Nanobody substitutions against the nucleoside-triphosphatase thep1

The starting design was a 122-residue nanobody set against nucleoside-triphosphatase thep1 from Panpulmonata, possibly a single domain of that protein. All structures and binding outcomes here came from prediction, and none was measured in an assay.

Target: MAHKPIILITGIPGVGKTTVMSKIHQDLLKQSITCSGFITEEVRNNGRRIGFDVVTFSGQRGQLARVSDASSGAPGARQKDIKVGQYSVNLISFEQTALITLKSPPQESQSGRCVYLVDEIGKMELFSQSFIQAVRKLMSHPNVTLVATIPVPKGRPIPFVEELRGKENSCLFEVIYCCGPNN

Starting nanobody: QVQLQESGGGLVQAGGSLRLSCAASGNIDGIYAMGWYRQAPGKEREFVASITIFGRTDYADSVKGRFTISRDNAKNTVYLQMNSLKPEDTAVYYCAVRLPGYYSDEPEKKYWGQGTQVTVSS

Predicted complex (target, then binder):
């Protein structure tokens, strides 16, 4: 029969996708439904964003990305393998923190209680093939409900994101921060 | 639609302490972070401290170790404990809330309170 739904939450950067995921997590806790996965938090220093961390729902924290700072004059500044905008991605840290939260549940999980919250399946995280494979494995499990944030399309489509959007059991929700009058 | 009410400012001698409060009301559902900025006469408004909905804090270098930001989510209120105050801390202190932006190349949207005066005498 049909797999559990894959719930995809999209919206422009900074629109509040992480806030929505945090609220979903709190509501699940109120219903005594534990979940696995991670969220992404910005990191700031002296008022300026310097990167992002991955934070698991058990409170473990790992670096996802930091600004490249060649102006620091660091001796032997290393060639970063992966850059997204001004940020250098730390795949090792991301994988060490995130992948353990994405292990598939036993087949005997009780109805619908295998909930995974993933913020975000986006450009930085998708440099990890291990992450992609972990997500695919979760999606193939009949008792897993996946709630994930994804970026809006900009320019060239991200193949794995389009794979997610194309799944028969996926439901797409767009977060819109309305600036309308009267509210 | 967000209303910010600061309190707790005043006059204090150098080395003293003050605690500022800022309560947010109105349409607060989109707030990601709350914090404080200050503006001394003849200077630009500068960052002091912020705290996110996840509890992560950030401080300006000039106040690190002396100021502590905290929040009460139930009351939508942020506090700034200011210790070891110096005359250089004299300024109008503005509460700010930070909302998400709509586009990656736009400035972050902030909403400001009316400010509270802090004066540190030598």

Residues are numbered sequentially along each chain, without an antibody numbering scheme. In CDR2, Phe54 lay against target Thr18, Ser22, Ile39 and Glu41, while Arg56 and Asp58 followed the stretch from target Glu42 to Gly47. In CDR3, Arg98 formed a salt bridge with target Glu42, Glu108 paired with target Arg44 and Arg49, and Pro100 rested on target Gly14. This design was the first baseline, the best so far against which a candidate was compared.

Candidate 1. Glycine in place of Tyr102, in CDR3, came out ahead in the prediction and became the baseline. The tyrosine had made no consistent contact, and the glycine only grazed target Arg49 and Phe52. Contacts explained little, though removing the ring may have let the loop settle closer.

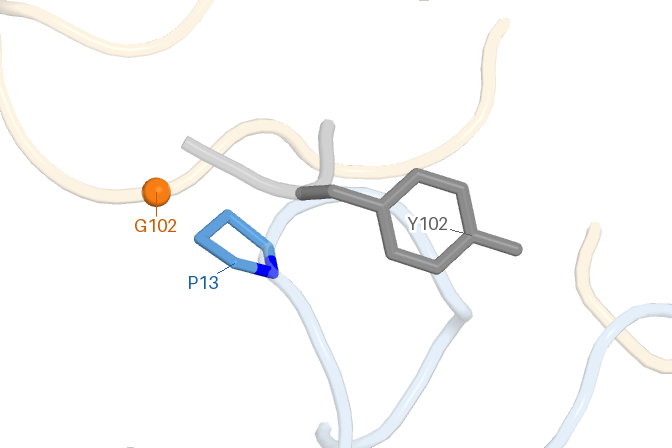
Glycine in place of Tyr102 near target Pro13, with the old binder overlaid on the new pose, the old side chain gray, the new residue orange and the target blue. Dashes in these pictures mark polar contacts in a single prediction; the text goes by what most predictions agree on, which may be fewer bonds.

Candidate 2. Leucine in place of Phe54 in CDR2, with aspartate for Gly102 and phenylalanine for Tyr111 in CDR3, was disfavored by the calculation. Leu54 kept target Glu41 but lost Thr18, Ser22 and Ile39, a plausible cost of giving up the broad ring. Asp102 reached target Pro13 and Arg49, and position 111 stayed against target Tyr177.

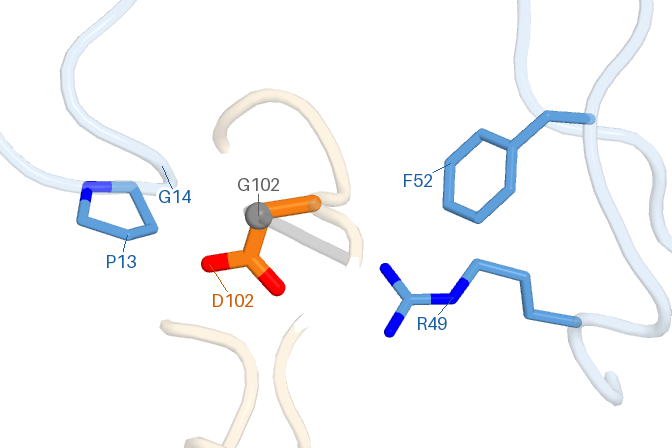
Aspartate in place of Gly102, with target Pro13, Gly14, Arg49 and Phe52.

Candidate 3. Serine in place of Asp29 in CDR1, with aspartate for Pro100 and asparagine for Pro107 in CDR3, was superior by the score, and all were carried forward. Where proline had only brushed the target, Asp100 hydrogen-bonded to the backbone of target Gly16, Lys17 and Thr18. This segment resembles a phosphate-binding loop, whose backbone NH groups would suit a carboxylate. Asn107 gained a bond to the backbone of target Gly14, while Ser29 gave up a salt bridge to target Lys23. Their separate shares were unresolved.

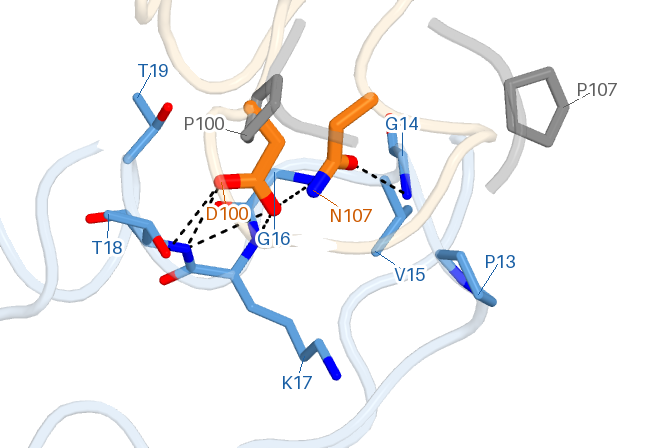
Aspartate in place of Pro100 and asparagine in place of Pro107, with target Pro13 through Thr19.

Candidate 4. Phenylalanine in place of Tyr59, in CDR2, left the prediction about level, and the baseline stood. Either ring only skimmed target Asn46, so the hydroxyl appeared to matter little.

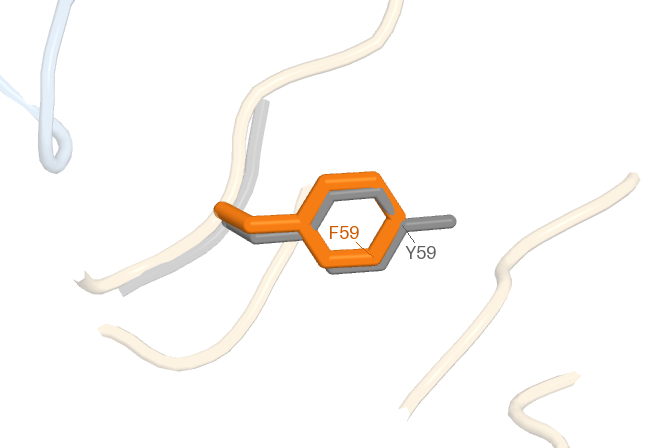
Phenylalanine in place of Tyr59, with no target residue close enough to draw.

Candidate 5. Serine in place of Arg56 in CDR2, with alanine for Asp100 and arginine for Glu108 in CDR3, came out far behind in the prediction. The pose shifted. Ser56 traded salt bridges with target Glu41 and Asp53 for a hydrogen bond to Glu41, and Ala100 lost the backbone network. Arg108 lost the pairing with target Arg44 and Arg49, which would be expected to repel it. Any of these losses could have contributed.

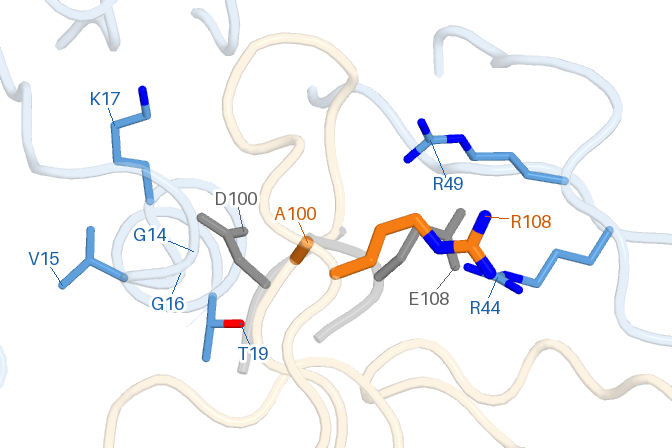
Alanine in place of Asp100 and arginine in place of Glu108, with target Gly14 through Lys17, Thr19, Arg44 and Arg49.

Candidate 6. Threonine in place of Gly101, aspartate for Ser104 and tyrosine for Lys110, all in CDR3, were favored by the calculation and together made the new baseline. Thr101 hydrogen-bonded to target Arg49, where glycine had made only glancing contacts nearby. Position 104 left target Pro13 and Arg49 for a bond from its backbone to Lys154, and Tyr110 lightly met target Arg44. Adding an acid and removing a lysine may also have suited this basic surface.

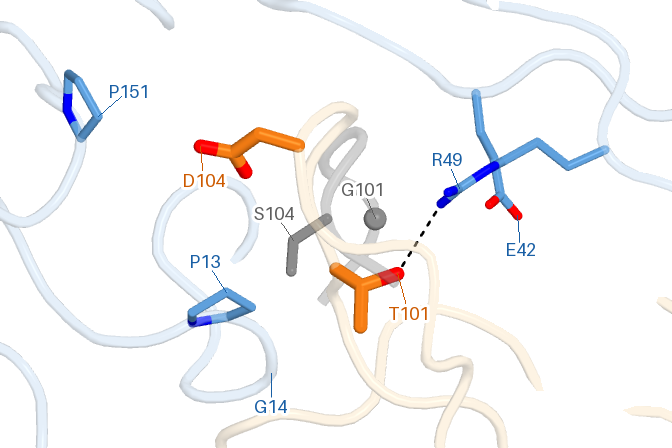
Aspartate in place of Ser104 and threonine in place of Gly101, with target Pro13, Gly14, Glu42, Arg49 and Pro151.

Candidate 7. Proline in place of Leu99, in CDR3, was inferior by the score. Neither residue did more than brush the target near Gly14, but neighboring Asp100 lost its bonds to the backbone of target Thr18 and Thr19 while gaining one to Gly14. Proline's rigid backbone probably repositioned the aspartate.

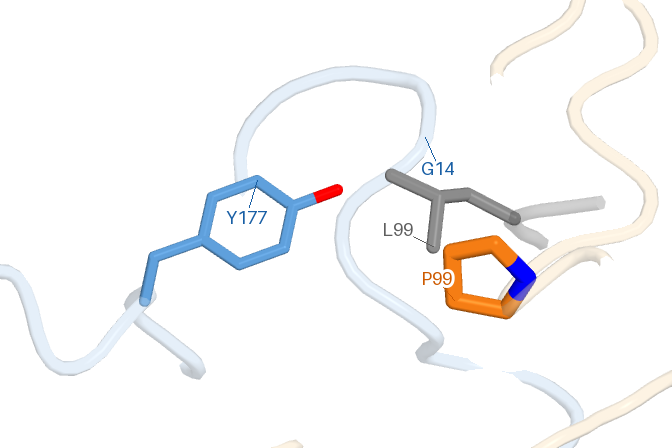
Proline in place of Leu99, with target Gly14 and Tyr177.

Candidate 8. Asparagine in place of Phe54 in CDR2, with alanine for Thr101 and arginine for Gly102 in CDR3, came out behind in the prediction. Arg102 gained salt bridges with target Glu120 and Glu125, but the binder's Tyr103 lost its bonds to the backbone of target Lys123 and Met124. Asn54 retained little of the ring's contact, and Ala101 could not bond to target Arg49. The new charge pairs apparently did not cover these losses.

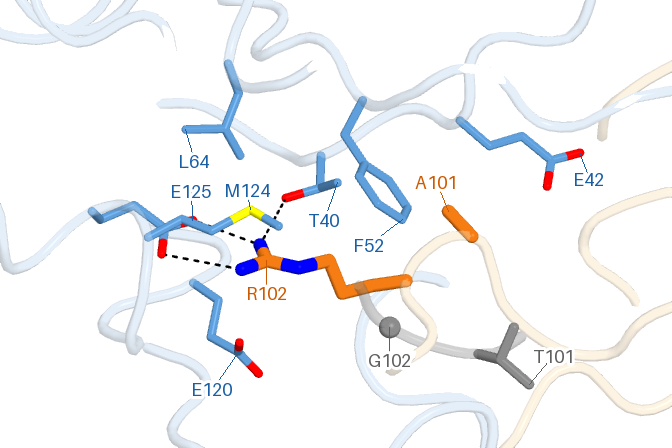
Arginine in place of Gly102 and alanine in place of Thr101, with target Thr40, Glu42, Phe52, Glu120, Met124 and Glu125.

Candidate 9. The calculation disfavored glutamine in place of Arg98, in CDR3. Glutamine hydrogen-bonded to target Glu42 and Arg44 and removed a like-charge pairing with the latter, but gave up the salt bridge to Glu42. That bridge seemed worth the nearby repulsion, although other CDR3 bonds also changed.

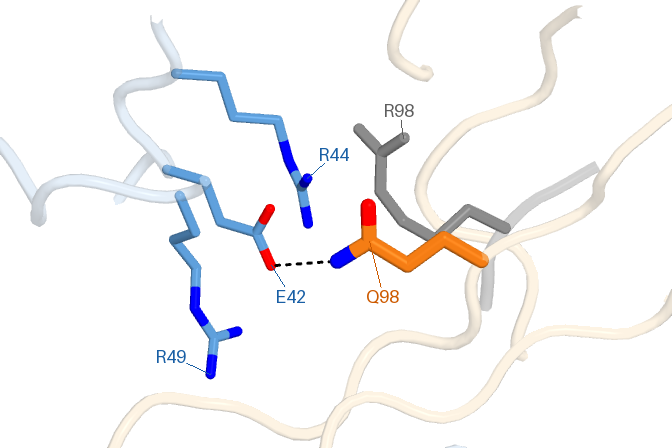
Glutamine in place of Arg98, with target Glu42, Arg44 and Arg49.

Candidate 10. Isoleucine in place of Thr101, in CDR3, proved inferior by the score. It lay against target Thr40, Glu42 and Phe52 but lost the hydrogen bond to Arg49. As both residues are beta-branched, the result suggested that a small polar group fitted better here than extra hydrocarbon.

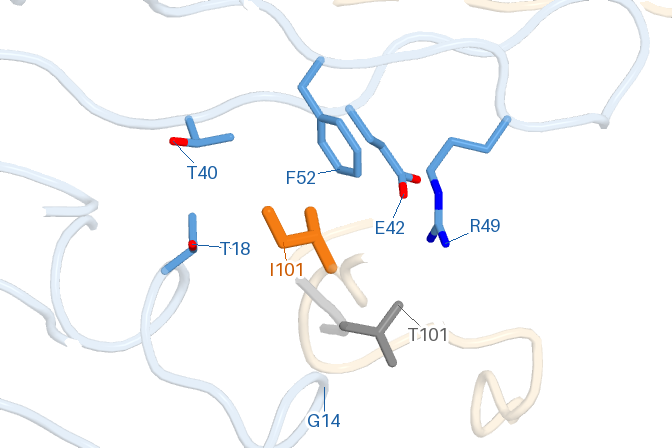
Isoleucine in place of Thr101, with target Gly14, Thr18, Thr40, Glu42, Arg49 and Phe52.

Candidate 11. Valine in place of Tyr32 in CDR1, with isoleucine for Thr52 and tyrosine for Phe54 in CDR2, fell behind in the prediction. Tyr54 kept the phenylalanine's partners, and Ile52 added contact with target Glu41 and Glu42. Val32, however, lost the bond to the backbone of target Glu42, and Asp100 lost backbone bonds too, making these the likelier costs.

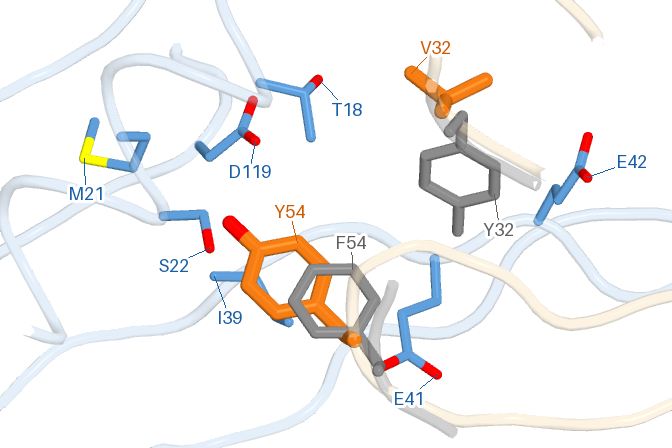
Tyrosine in place of Phe54 and valine in place of Tyr32, with target Thr18, Ser22, Ile39, Glu41 and Glu42.

Candidate 12. Valine in place of Ser29 in CDR1, with valine for Ile53 and arginine for Tyr59 in CDR2, was disfavored by the calculation. Val29 gained contact with target Val20, the shorter Val53 lost target Thr19, and Arg59 stayed peripheral. Thr101 also lost its bond to target Arg49, so the cost may have been partly indirect.

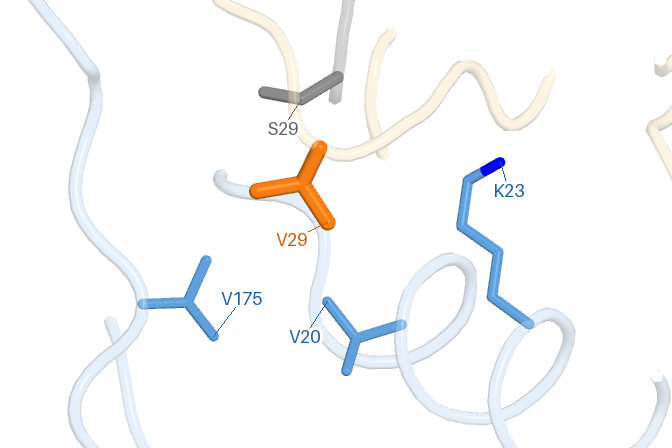
Valine in place of Ser29, with target Val20, Lys23 and Val175.

Candidate 13. Isoleucine in place of Leu99, in CDR3, was roughly even by the score and was not kept. It exchanged a faint contact with target Gly14 for packing against Tyr177, which apparently added little.

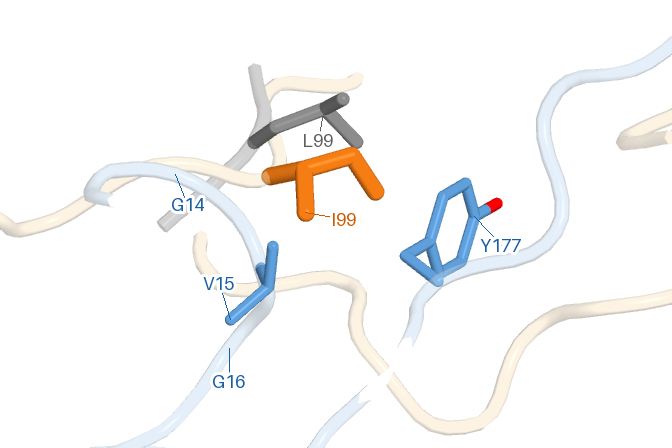
Isoleucine in place of Leu99, with target Gly14, Val15, Gly16 and Tyr177.

Candidate 14. Tyrosine in place of Ile53 in CDR2, with glutamine for Asp100 and methionine for Gly102 in CDR3, was inferior by the score. The pose moved, and position 53 went from target Thr19 to Ser22. Neutral Gln100 made none of the aspartate's backbone bonds. Met102 lay against target Thr40 and Phe52 while Tyr103 lost hydrogen bonds, as it had beside Arg102, hinting at crowding.

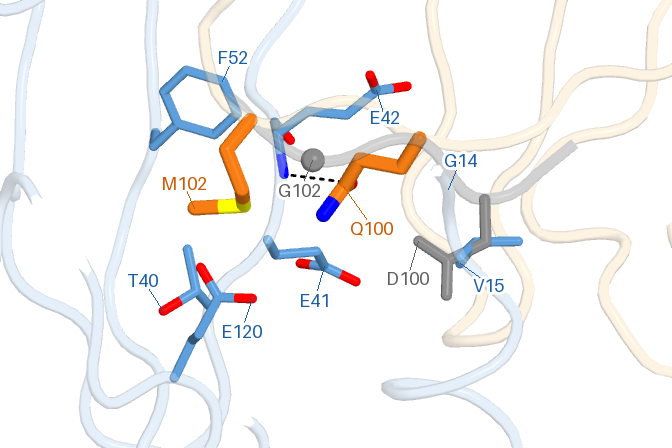
Glutamine in place of Asp100 and methionine in place of Gly102, with target Gly14, Val15, Thr40, Glu42, Phe52 and Glu120.

Candidate 15. The calculation strongly disfavored tryptophan in place of Tyr32 in CDR1, combined with isoleucine for Phe54 in CDR2 and leucine for Asp104 in CDR3. Trp32 reached target Thr18 and Thr19 and still bonded to Glu42, but Ile54 kept only target Glu41. Leu104 swapped the bond to target Lys154 for contact with Val84 and Met124. The bulky indole may also have disturbed Asp100, which lost its hold on target Gly16 and Thr19.

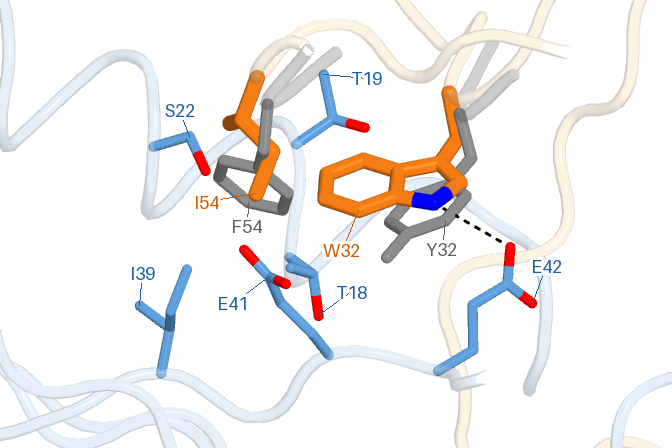
Tryptophan in place of Tyr32 and isoleucine in place of Phe54, with target Thr18, Thr19, Ser22, Ile39, Glu41 and Glu42.

Candidate 16. Threonine in place of Tyr59 in CDR2, with alanine for Leu99 and isoleucine for Tyr103 in CDR3, came out about level in the prediction and was not adopted. Positions 59 and 99 remained marginal. Ile103 lost the tyrosine's hydrogen bonds, including those to target Glu120 and Glu125, but kept Phe52, Val84 and Met124 and added Tyr87. Hydrophobic contact may have sufficed, or a new salt bridge from Asp104 to target Lys123 may have compensated.

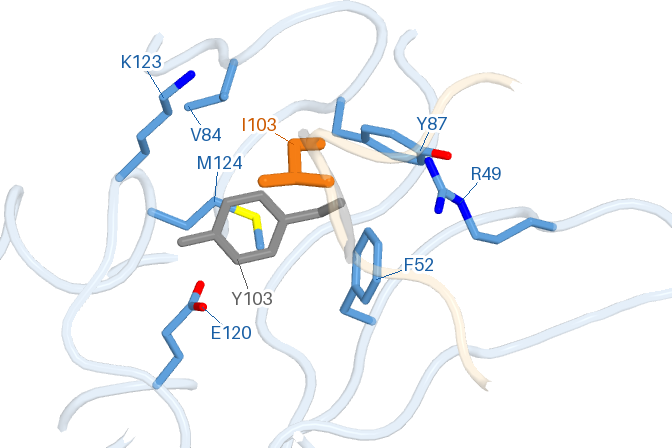
Isoleucine in place of Tyr103, with target Arg49, Phe52, Val84, Tyr87, Glu120, Lys123 and Met124.

Candidate 6 was the best overall, far ahead of the start in the prediction and with a confidently modelled interface. It carried Ser29, Asp100, Thr101, Gly102, Asp104, Asn107 and Tyr110.

Final nanobody: QVQLQESGGGLVQAGGSLRLSCAASGNISGIYAMGWYRQAPGKEREFVASITIFGRTDYADSVKGRFTISRDNAKNTVYLQMNSLKPEDTAVYYCAVRLDTGYDDENEKYYWGQGTQVTVSS

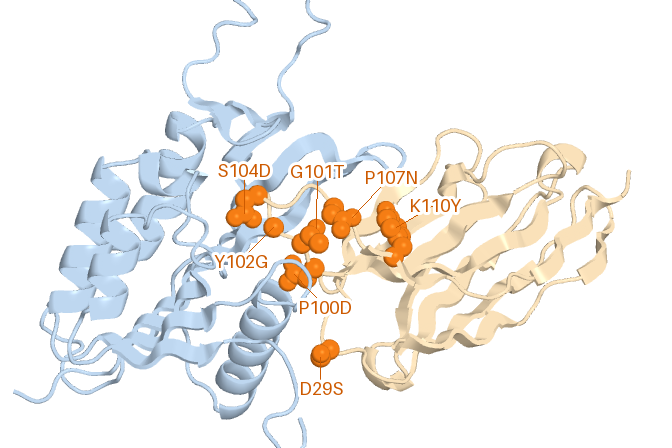
The final complex, with the target pale blue, the binder pale orange and side chains that differ from the start as orange spheres.

Against this target, the predictions favored a CDR3 with aspartate at 100 facing the backbone of target Gly14 to Thr19, a small hydrogen-bonding residue at 101 for target Arg49, and glycine at 102. Position 103 offered a hydrophobic surface to target Phe52, Val84 and Met124. Complementary charges completed the interface: Arg98 for target Glu42, Arg56 for target Glu41 and Glu108 for target Arg44. The favored designs also kept Phe54 across target Thr18, Ser22 and Ile39, and Tyr32 at target Glu42.

Single substitutions argued against proline at 99, glutamine at 98, isoleucine at 101 and tyrosine at 102. Evidence from combined substitutions, which was less certain, argued against neutralizing 100, reversing the charge at 108, putting long side chains at 102 or removing the ring at 54. Modest changes at 59 and 99 made little difference to predicted binding.